Designing a minibinder against a DPANN nucleotidyl transferase domain

The target is a polymerase nucleotidyl transferase domain-containing protein from the DPANN group of archaea.

Target sequence: MGWREDLDRFRGLVEKEYSPEKIILFGSRARGDEFTDSDVDLLIVSEKFENMSFRERMIKMQFLWEGDELLEALCYTPDEFEKKKRQFGIVKKGVEEGIAI

The starting design is a helical minibinder of 91 residues: MSKISEKIISKIELKADELMEAFEEAVKKLYGSDSKKLLSKYSRKKDRLERKLKRYLSEEDPDYEYIEPIIERIELIAKMEKILEKVIKSQ

Predicted structure:
């Protein structure tokens, strides 16, 4: 199964369970210059991450992901996301270069 | 492959520790060759994460918020590997 089909399935599950305000694909797969084994890099923004530790968010995303690629899912509440996107770093770069899906 | 994920997805509202128990239940139903394929998949994912971690730690200005999730994922996969090894030995 191709990475796009795995991502579409993952997105549907995340939308159902977390009602995210944003899912942004970034990194090489958003730019279209990925290798076969490149990561799938995502920013996911949902109020439903409130009261979940970062560890719990990560574990749940890993269990939803069926692809062979590494999933790099950065999961934030909207408040966390707004703070992070104003800081220099991966979130700001992801917002600037990423594709909403 | 999707058979295990489908069973776990139906339990997504569970706490993280409970999801690991559901994972063990799901893998107990696999044939030995499927269990070994899955173990190899997770071993390769862990190896890639460890190489990624080394690259990040060698950078001039590493993003520590990005490094911690990598460590947590390595630990999660190691636990999944132990479960699979246990199931394979019982077959």
């Amino acid at each position: 199964m191709g990475w796009r089909e795995d991502l579409d399935r993952f997105r549907g599950l995340v939308e159902k369970e977390y009602s995210p305000e944003k899912i942004i694909l970034f990194g090489s797969r958003a730019r279209g210059d990925e290798f076969t084994d490149s990561d799938v890099d995502l920013l996911i923004v949902s109020e439903k991450f409130e009261n979940m530790s970062f560890r719990e968010r990560m574990i749940k995303m890993q269990f939803l992901w069926e692809g062979d690629e590494l999933l790099e899912a950065l999961c934030y509440t909207p408040d966390e996301f707004e703070k992070k996107k104003r800081q220099f770093g991966i979130v700001k770069k992801g917002v600037e270069e990423g594709i909403a899906i | 492959m999707s058979k295990i994920s489908e069973k776990i997805i139906s339990k997504i509202e569970l706490k993280a520790d409970e999801l690991m128990e559901a994972f063990e239940e799901a893998v107990k139903k696999l044939y030995g060759s499927d269990s070994k394929k899955l173990l190899s998949k997770y071993s390769r994912k862990k190896d890639r994460l460890e190489r990624k971690l080394k690259r990040y730690l060698s950078e001039e200005d590493p993003d520590y918020e990005y490094i911690e999730p990598i460590i947590e994922r390595i630990e999660l996969i190691a636990k999944m590997e132990k479960i699979l090894e246990k199931v394979i030995k019982s077959q």

The site includes a largely hydrophobic target helix bearing F54, M58, I59, F63 and L64. Beside it lie acidic loops and a strand, with D37, D39, E66, D68 and E72 around L70, and farther along come K84 and I90. Every structure and outcome here is computed, and none is measured in an experiment. Changes always refer to binder residues, and each variant is built on the running best and compared with it.

Variant 1. What happens with S5->Y in helix 1 and L76->S in helix 4? Result: predicted affinity falls sharply. Binder S5 originally rests against target E66, and binder L76 against target I59 and Q62, but the variant cannot be placed reliably. Losing leucine's hydrophobic bulk is a plausible cause, though the tyrosine may contribute.

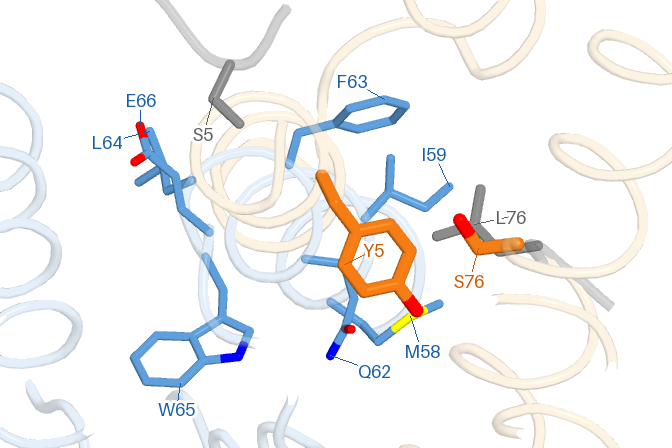
S5->Y and L76->S overlaid on the earlier pose, with old side chains gray, new ones orange, and target residues including I59, Q62 and E66 blue. In every panel, a dashed line is a polar contact in that particular model; the text goes by what most predictions agree on, which may be fewer bonds.

Variant 2. How does L76->G fare on its own? Result: this is expected to be a much weaker binder. Again no dependable pose emerges. Glycine offers no side chain to cover target I59 and Q62 and is poor at holding a helix, so both packing and fold may suffer.

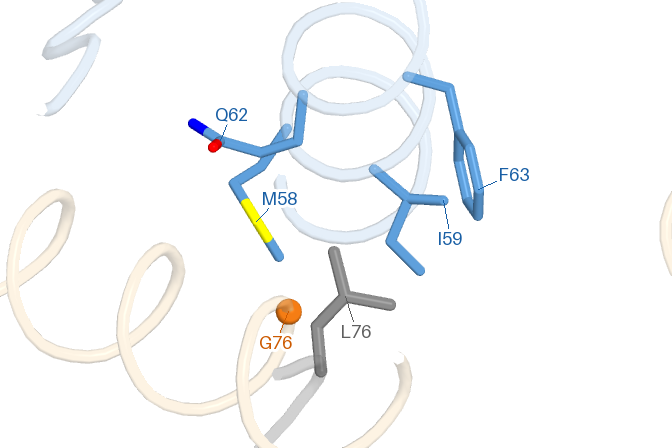
L76->G overlaid on the earlier pose, near target M58, I59, Q62 and F63.

Variant 3. What does D17->G in helix 2 do? Result: predicted affinity falls. Binder D17 has no consistent contact with the target, and the variant's placement is uncertain, so contacts offer no explanation. Glycine may loosen the helix.

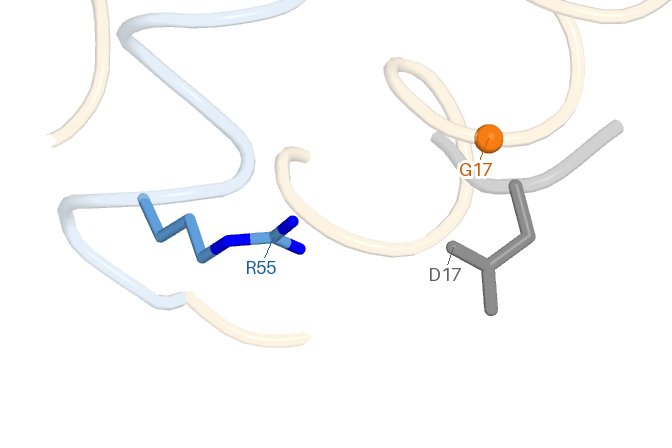
D17->G overlaid on the earlier pose, near target R55.

Variant 4. What follows from L49->V in helix 3? Result: the variant is expected to bind more weakly. Binder L49 lies against target L70, whereas the valine variant finds no reliable pose. Valine is shorter and less suited to helices, and may fail to preserve this hydrophobic pairing.

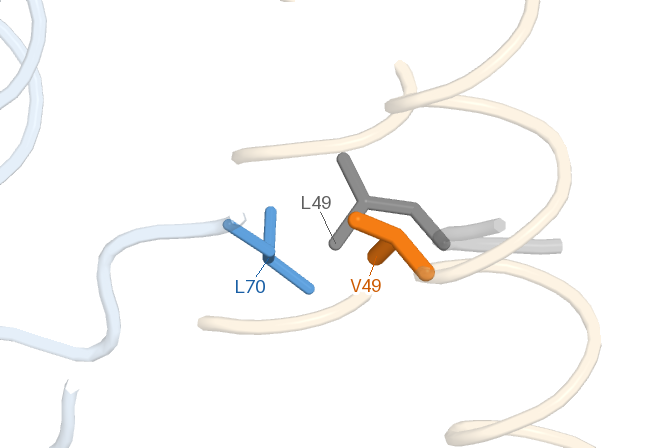
L49->V beside target L70.

Variant 5. What about R48->K in helix 3 with P69->F in helix 4? Result: predicted affinity rises sharply, making this the running best. Binder K48 keeps arginine's salt bridge to target D39 and hydrogen bond to the D37 backbone. Where proline touches only target F54, phenylalanine also reaches M58 and L74. Wider packing or the removal of a proline from the helix could help, but the two changes cannot be credited separately.

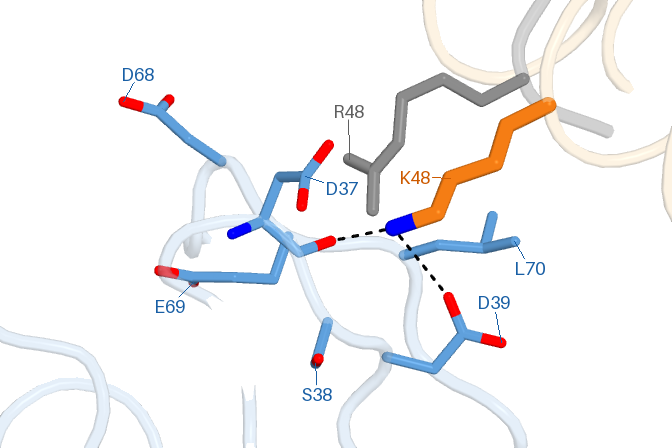
R48->K near target D37, D39 and L70.

Variant 6. How does K45->H in helix 3 affect binding? Result: a stronger binder is expected, and the change is carried forward. The lysine hydrogen-bonds to the backbone of target G67. Histidine instead bonds to the backbone of target D68 and L70 and lies against E69 and L70. Its compact polar ring seems to fit this loop well, even though binder K41 loses its salt bridge to target D68.

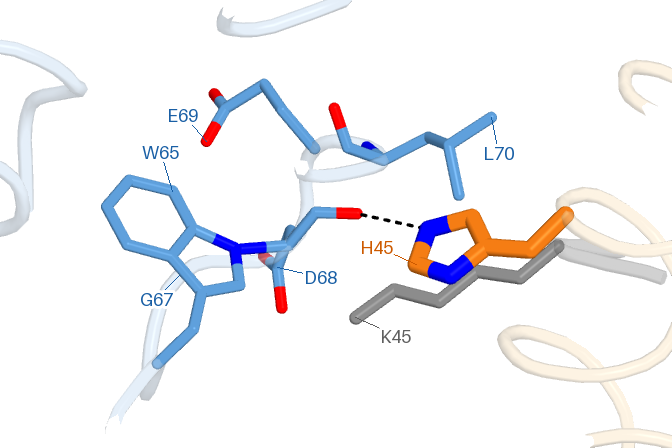
K45->H beside the target loop containing G67, D68, E69 and L70.

Variant 7. What comes of A16->R in helix 2 with D61->L in the loop before helix 4? Result: predicted affinity drops. Binder A16 sits against target I59, its backbone bonded to target E56. Arginine loses that bond and brings a positive charge close to target R55, a likely source of repulsion. Binder position 61 only grazes target F88 in either form, though its role is not isolated.

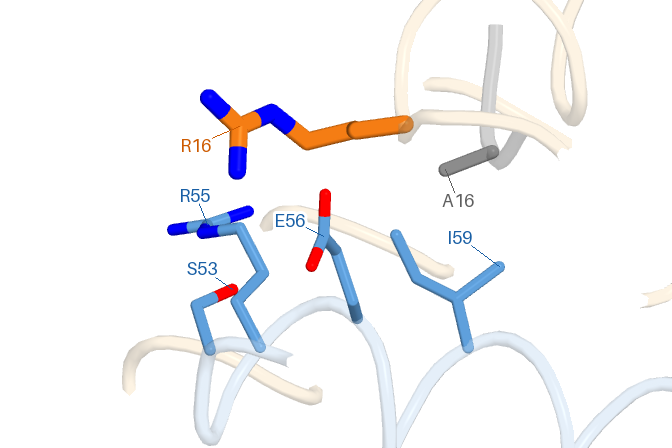
A16->R near target R55, E56 and I59.

Variant 8. And L14->H, in the loop after helix 1, with E65->R in helix 4? Result: the pair is expected to give a far weaker binder. The backbone hydrogen bond from binder position 14 to target K60 disappears, and the salt bridge from binder E65 to target K84 becomes a meeting of positive charges. Helix 1 also loses packing on target L13, F63 and E66. Either change could be responsible.

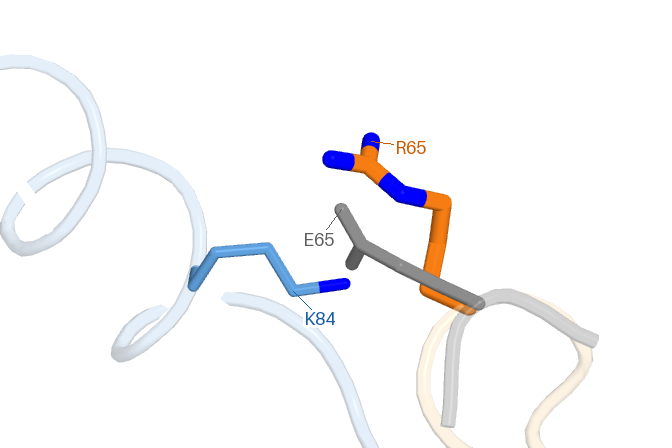
E65->R beside target K84.

Variant 9. What is the effect of R44->E in helix 3 with K79->V in helix 4? Result: predicted affinity is essentially unchanged, and the running best stays. Binder position 44 makes no lasting target contact either way. Valine removes the like-charge approach of binder K79 to target R55 but adds no contact, so relieving that repulsion brings no evident benefit in this pair.

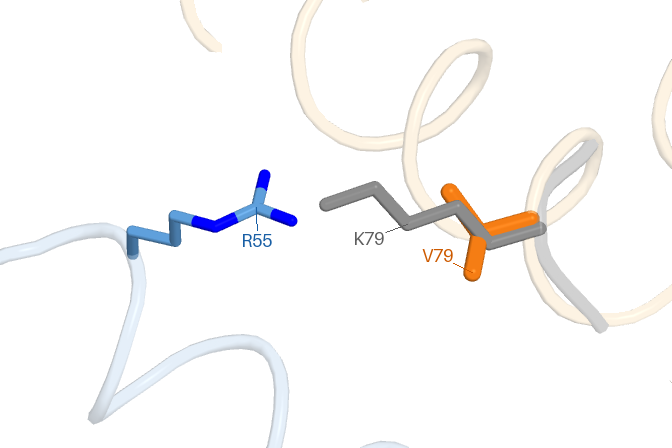
K79->V near target R55.

Variant 10. How does A16->F in helix 2 turn out? Result: predicted affinity falls. Phenylalanine still touches target I59, but the backbone bond to target E56 is gone. Binder S5 and I9 also part from target E66, and binder I12 from target L64. The large ring may nudge this end of the binder out of position.

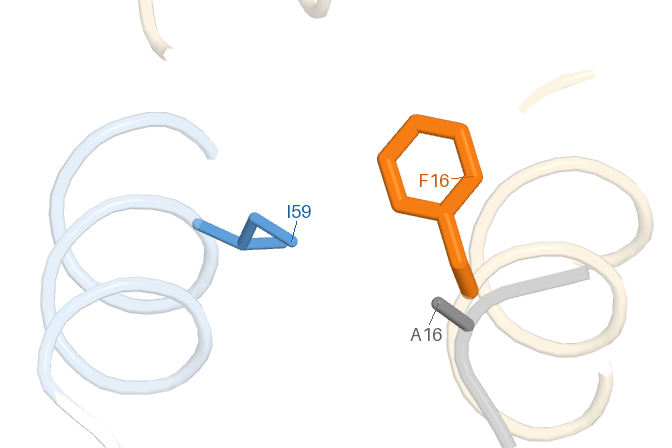
A16->F near target I59, with the old binder overlaid on the new pose.

Variant 11. What happens when K41->E in helix 3 joins F69->I in helix 4? Result: a much weaker binder is expected. Binder K41 bonds to the backbone of target G67 and touches D68; glutamate keeps neither contact and may be repelled by this acidic loop. Isoleucine at binder position 69 meets target F54 and R55 in place of M58 and L74. Each change's share of the loss is unknown.

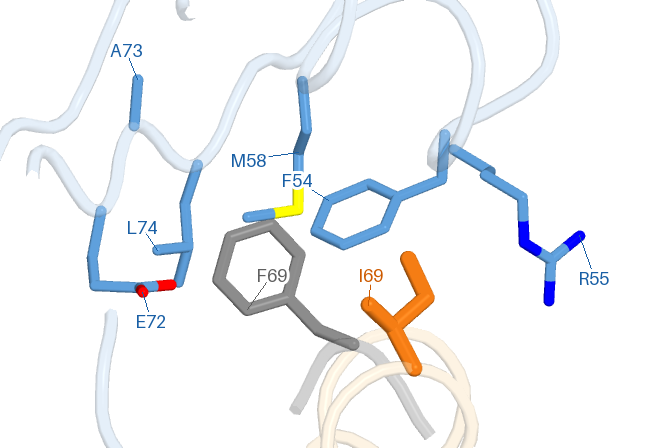
F69->I near target F54, R55, M58 and L74.

Variant 12. What about I4->L in helix 1 with F69->D in helix 4? Result: predicted affinity rises, and both changes enter the running best. Binder position 4 has no stable target contact before or after. Aspartate gives up the ring's packing on target M58 and L74 and sits near the like charge of target E72, while binder A16 gains packing on target E56. These contacts do not account for the gain, but they show that the modelled interface can do without an aromatic ring at binder position 69.

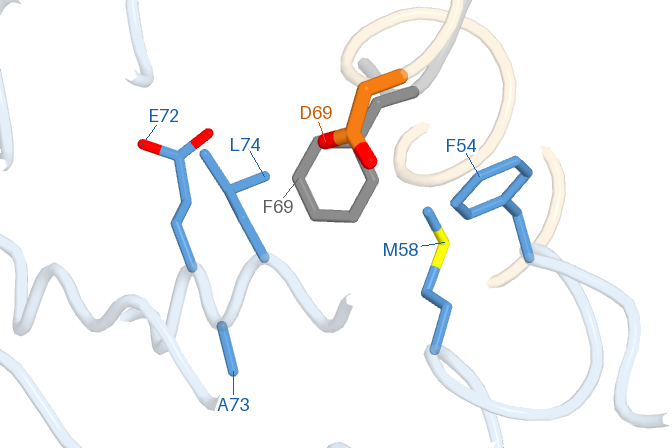
F69->D near target M58, E72 and L74.

Variant 13. What does D63->N do in the loop before helix 4? Result: predicted affinity falls steeply. Binder D63 nestles against target G89 and hydrogen-bonds to the backbone of I90, and asparagine holds neither contact. Since the side chains are similar in size, the charged carboxylate, a strong acceptor for a backbone NH, probably matters.

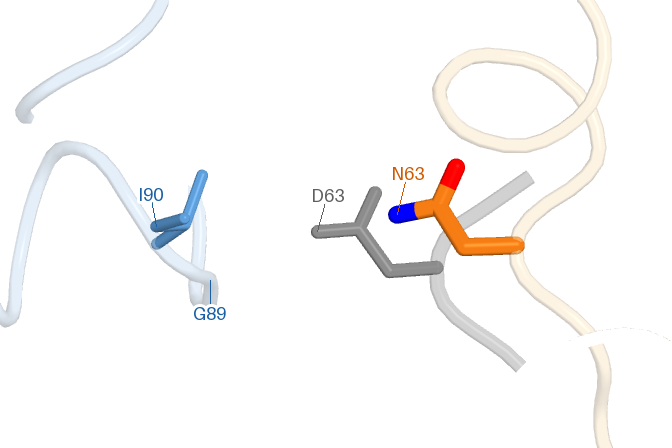
D63->N beside target G89 and I90.

Variant 14. How does I8->M in helix 1 compare? Result: it is expected to be a stronger binder and becomes the running best. Both side chains lie on target F63, but the longer, more flexible methionine may settle better against the ring. Nearby, binder M20 gains contact with target I59, while binder L19 leaves target K60.

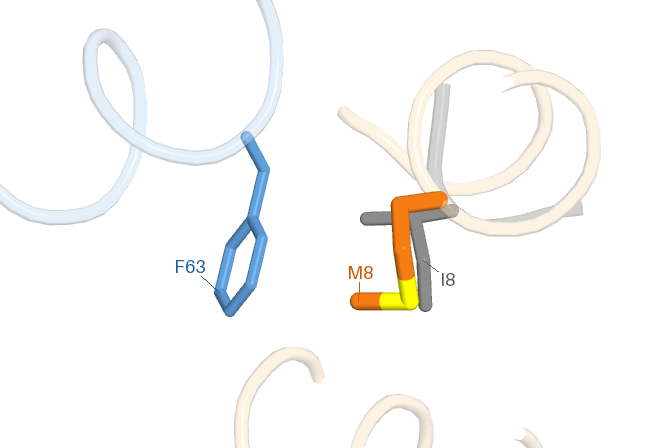
I8->M beside target F63.

Variant 15. What follows from E21->A in helix 2 with L76->F in helix 4? Result: predicted affinity declines. Binder position 21 stays clear of the target. Phenylalanine keeps leucine's contacts with target M58, I59 and Q62 and adds F63, but binder M20, E72 and M80 each lose packing on that target helix. The ring may crowd its neighbours, although the alanine could also play a part.

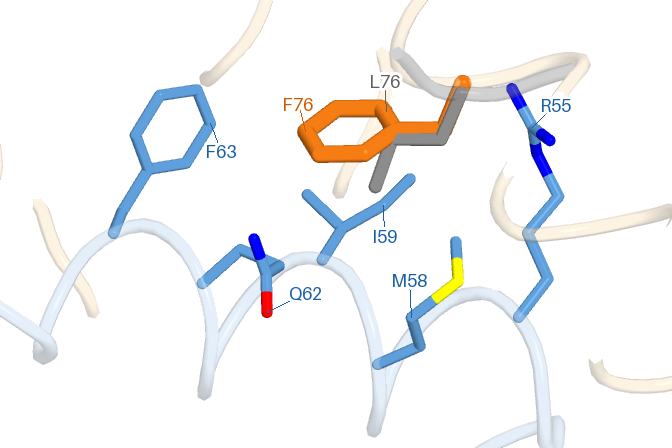
L76->F near target M58, I59, Q62 and F63.

Variant 16. What about A16->P in helix 2? Result: predicted affinity holds about level, so alanine stays. Proline touches target E56 and I59 just as alanine does. It is compact and often tolerated at the start of a helix, which fits the idea that this spot has little room for arginine or phenylalanine.

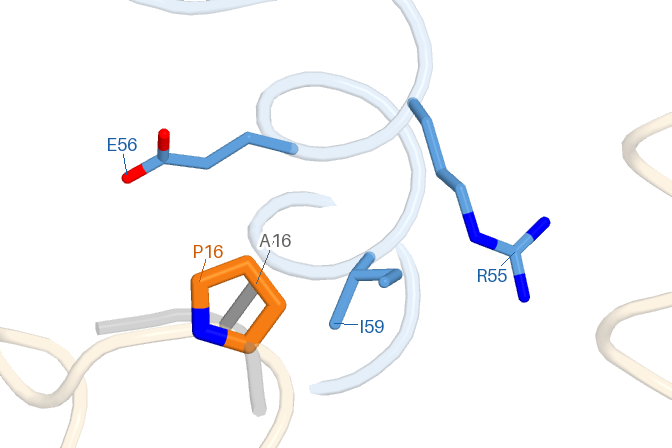
A16->P near target E56 and I59.

Variant 17. How does I12->M fare in the loop after helix 1? Result: a weaker binder is expected. Methionine retains isoleucine's backbone bond to target K60 and its packing on K60 and L64, but no longer touches target E17. Binder I9 also loses target E66, and binder A16 loses target I59. Branched isoleucine may hold this loop in shape more firmly.

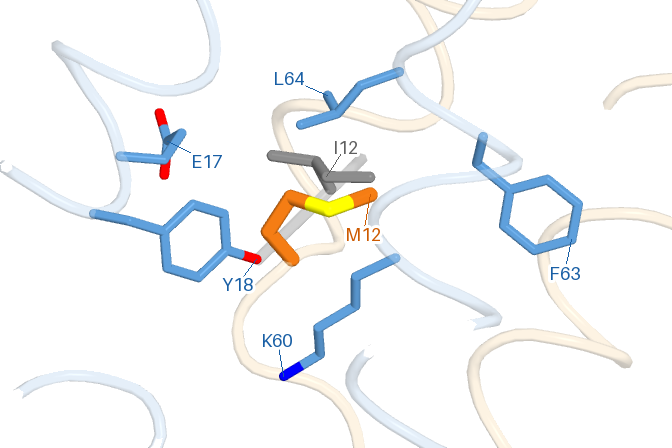
I12->M near target E17, K60 and L64.

The best design overall is variant 14, which differs from the start by I4->L, I8->M, K45->H, R48->K and P69->D. It is expected to be a much stronger binder than the starting design, and its interface is modelled with confidence.

Final sequence: MSKLSEKMISKIELKADELMEAFEEAVKKLYGSDSKKLLSKYSRHKDKLERKLKRYLSEEDPDYEYIEDIIERIELIAKMEKILEKVIKSQ

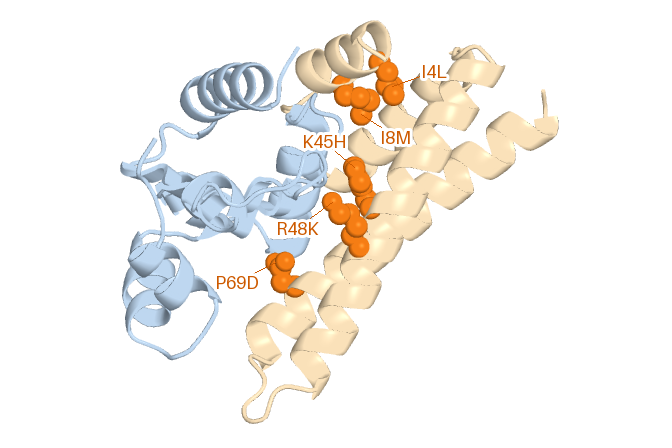
The final complex, with the target pale blue, the binder pale orange and the side chains that differ from the start as orange spheres.

What does this target want from a binder? Along the target helix from M58 to L64, the predictions favor closely fitted hydrophobic side chains: methionine at binder position 8, isoleucine at 12, leucine at 76 and a compact alanine or proline at 16. Binder L19, M20, F23 and M80 complete the cover over target F63.

Around the acidic loops and strand, they favor histidine at binder position 45 to bond with the target backbone and leucine at 49 against target L70. The best design also keeps lysines at binder positions 41, 48 and 52, facing target D68, D39 and E72. At the far edge, aspartate at binder position 63 is favored for the backbone of target I90, with binder E65 paired to target K84 and binder Y66 resting on target L74 and I90. Binder position 69 accepts both phenylalanine and aspartate, each introduced alongside another change.

The predictions argue against glycine at binder positions 17 and 76, a shorter side chain at 49, bulk at 16 and loss of the carboxylate at 63. Less certainly, because those changes come in pairs, they also discourage an aromatic ring at 76 and charge reversals at 41 and 65.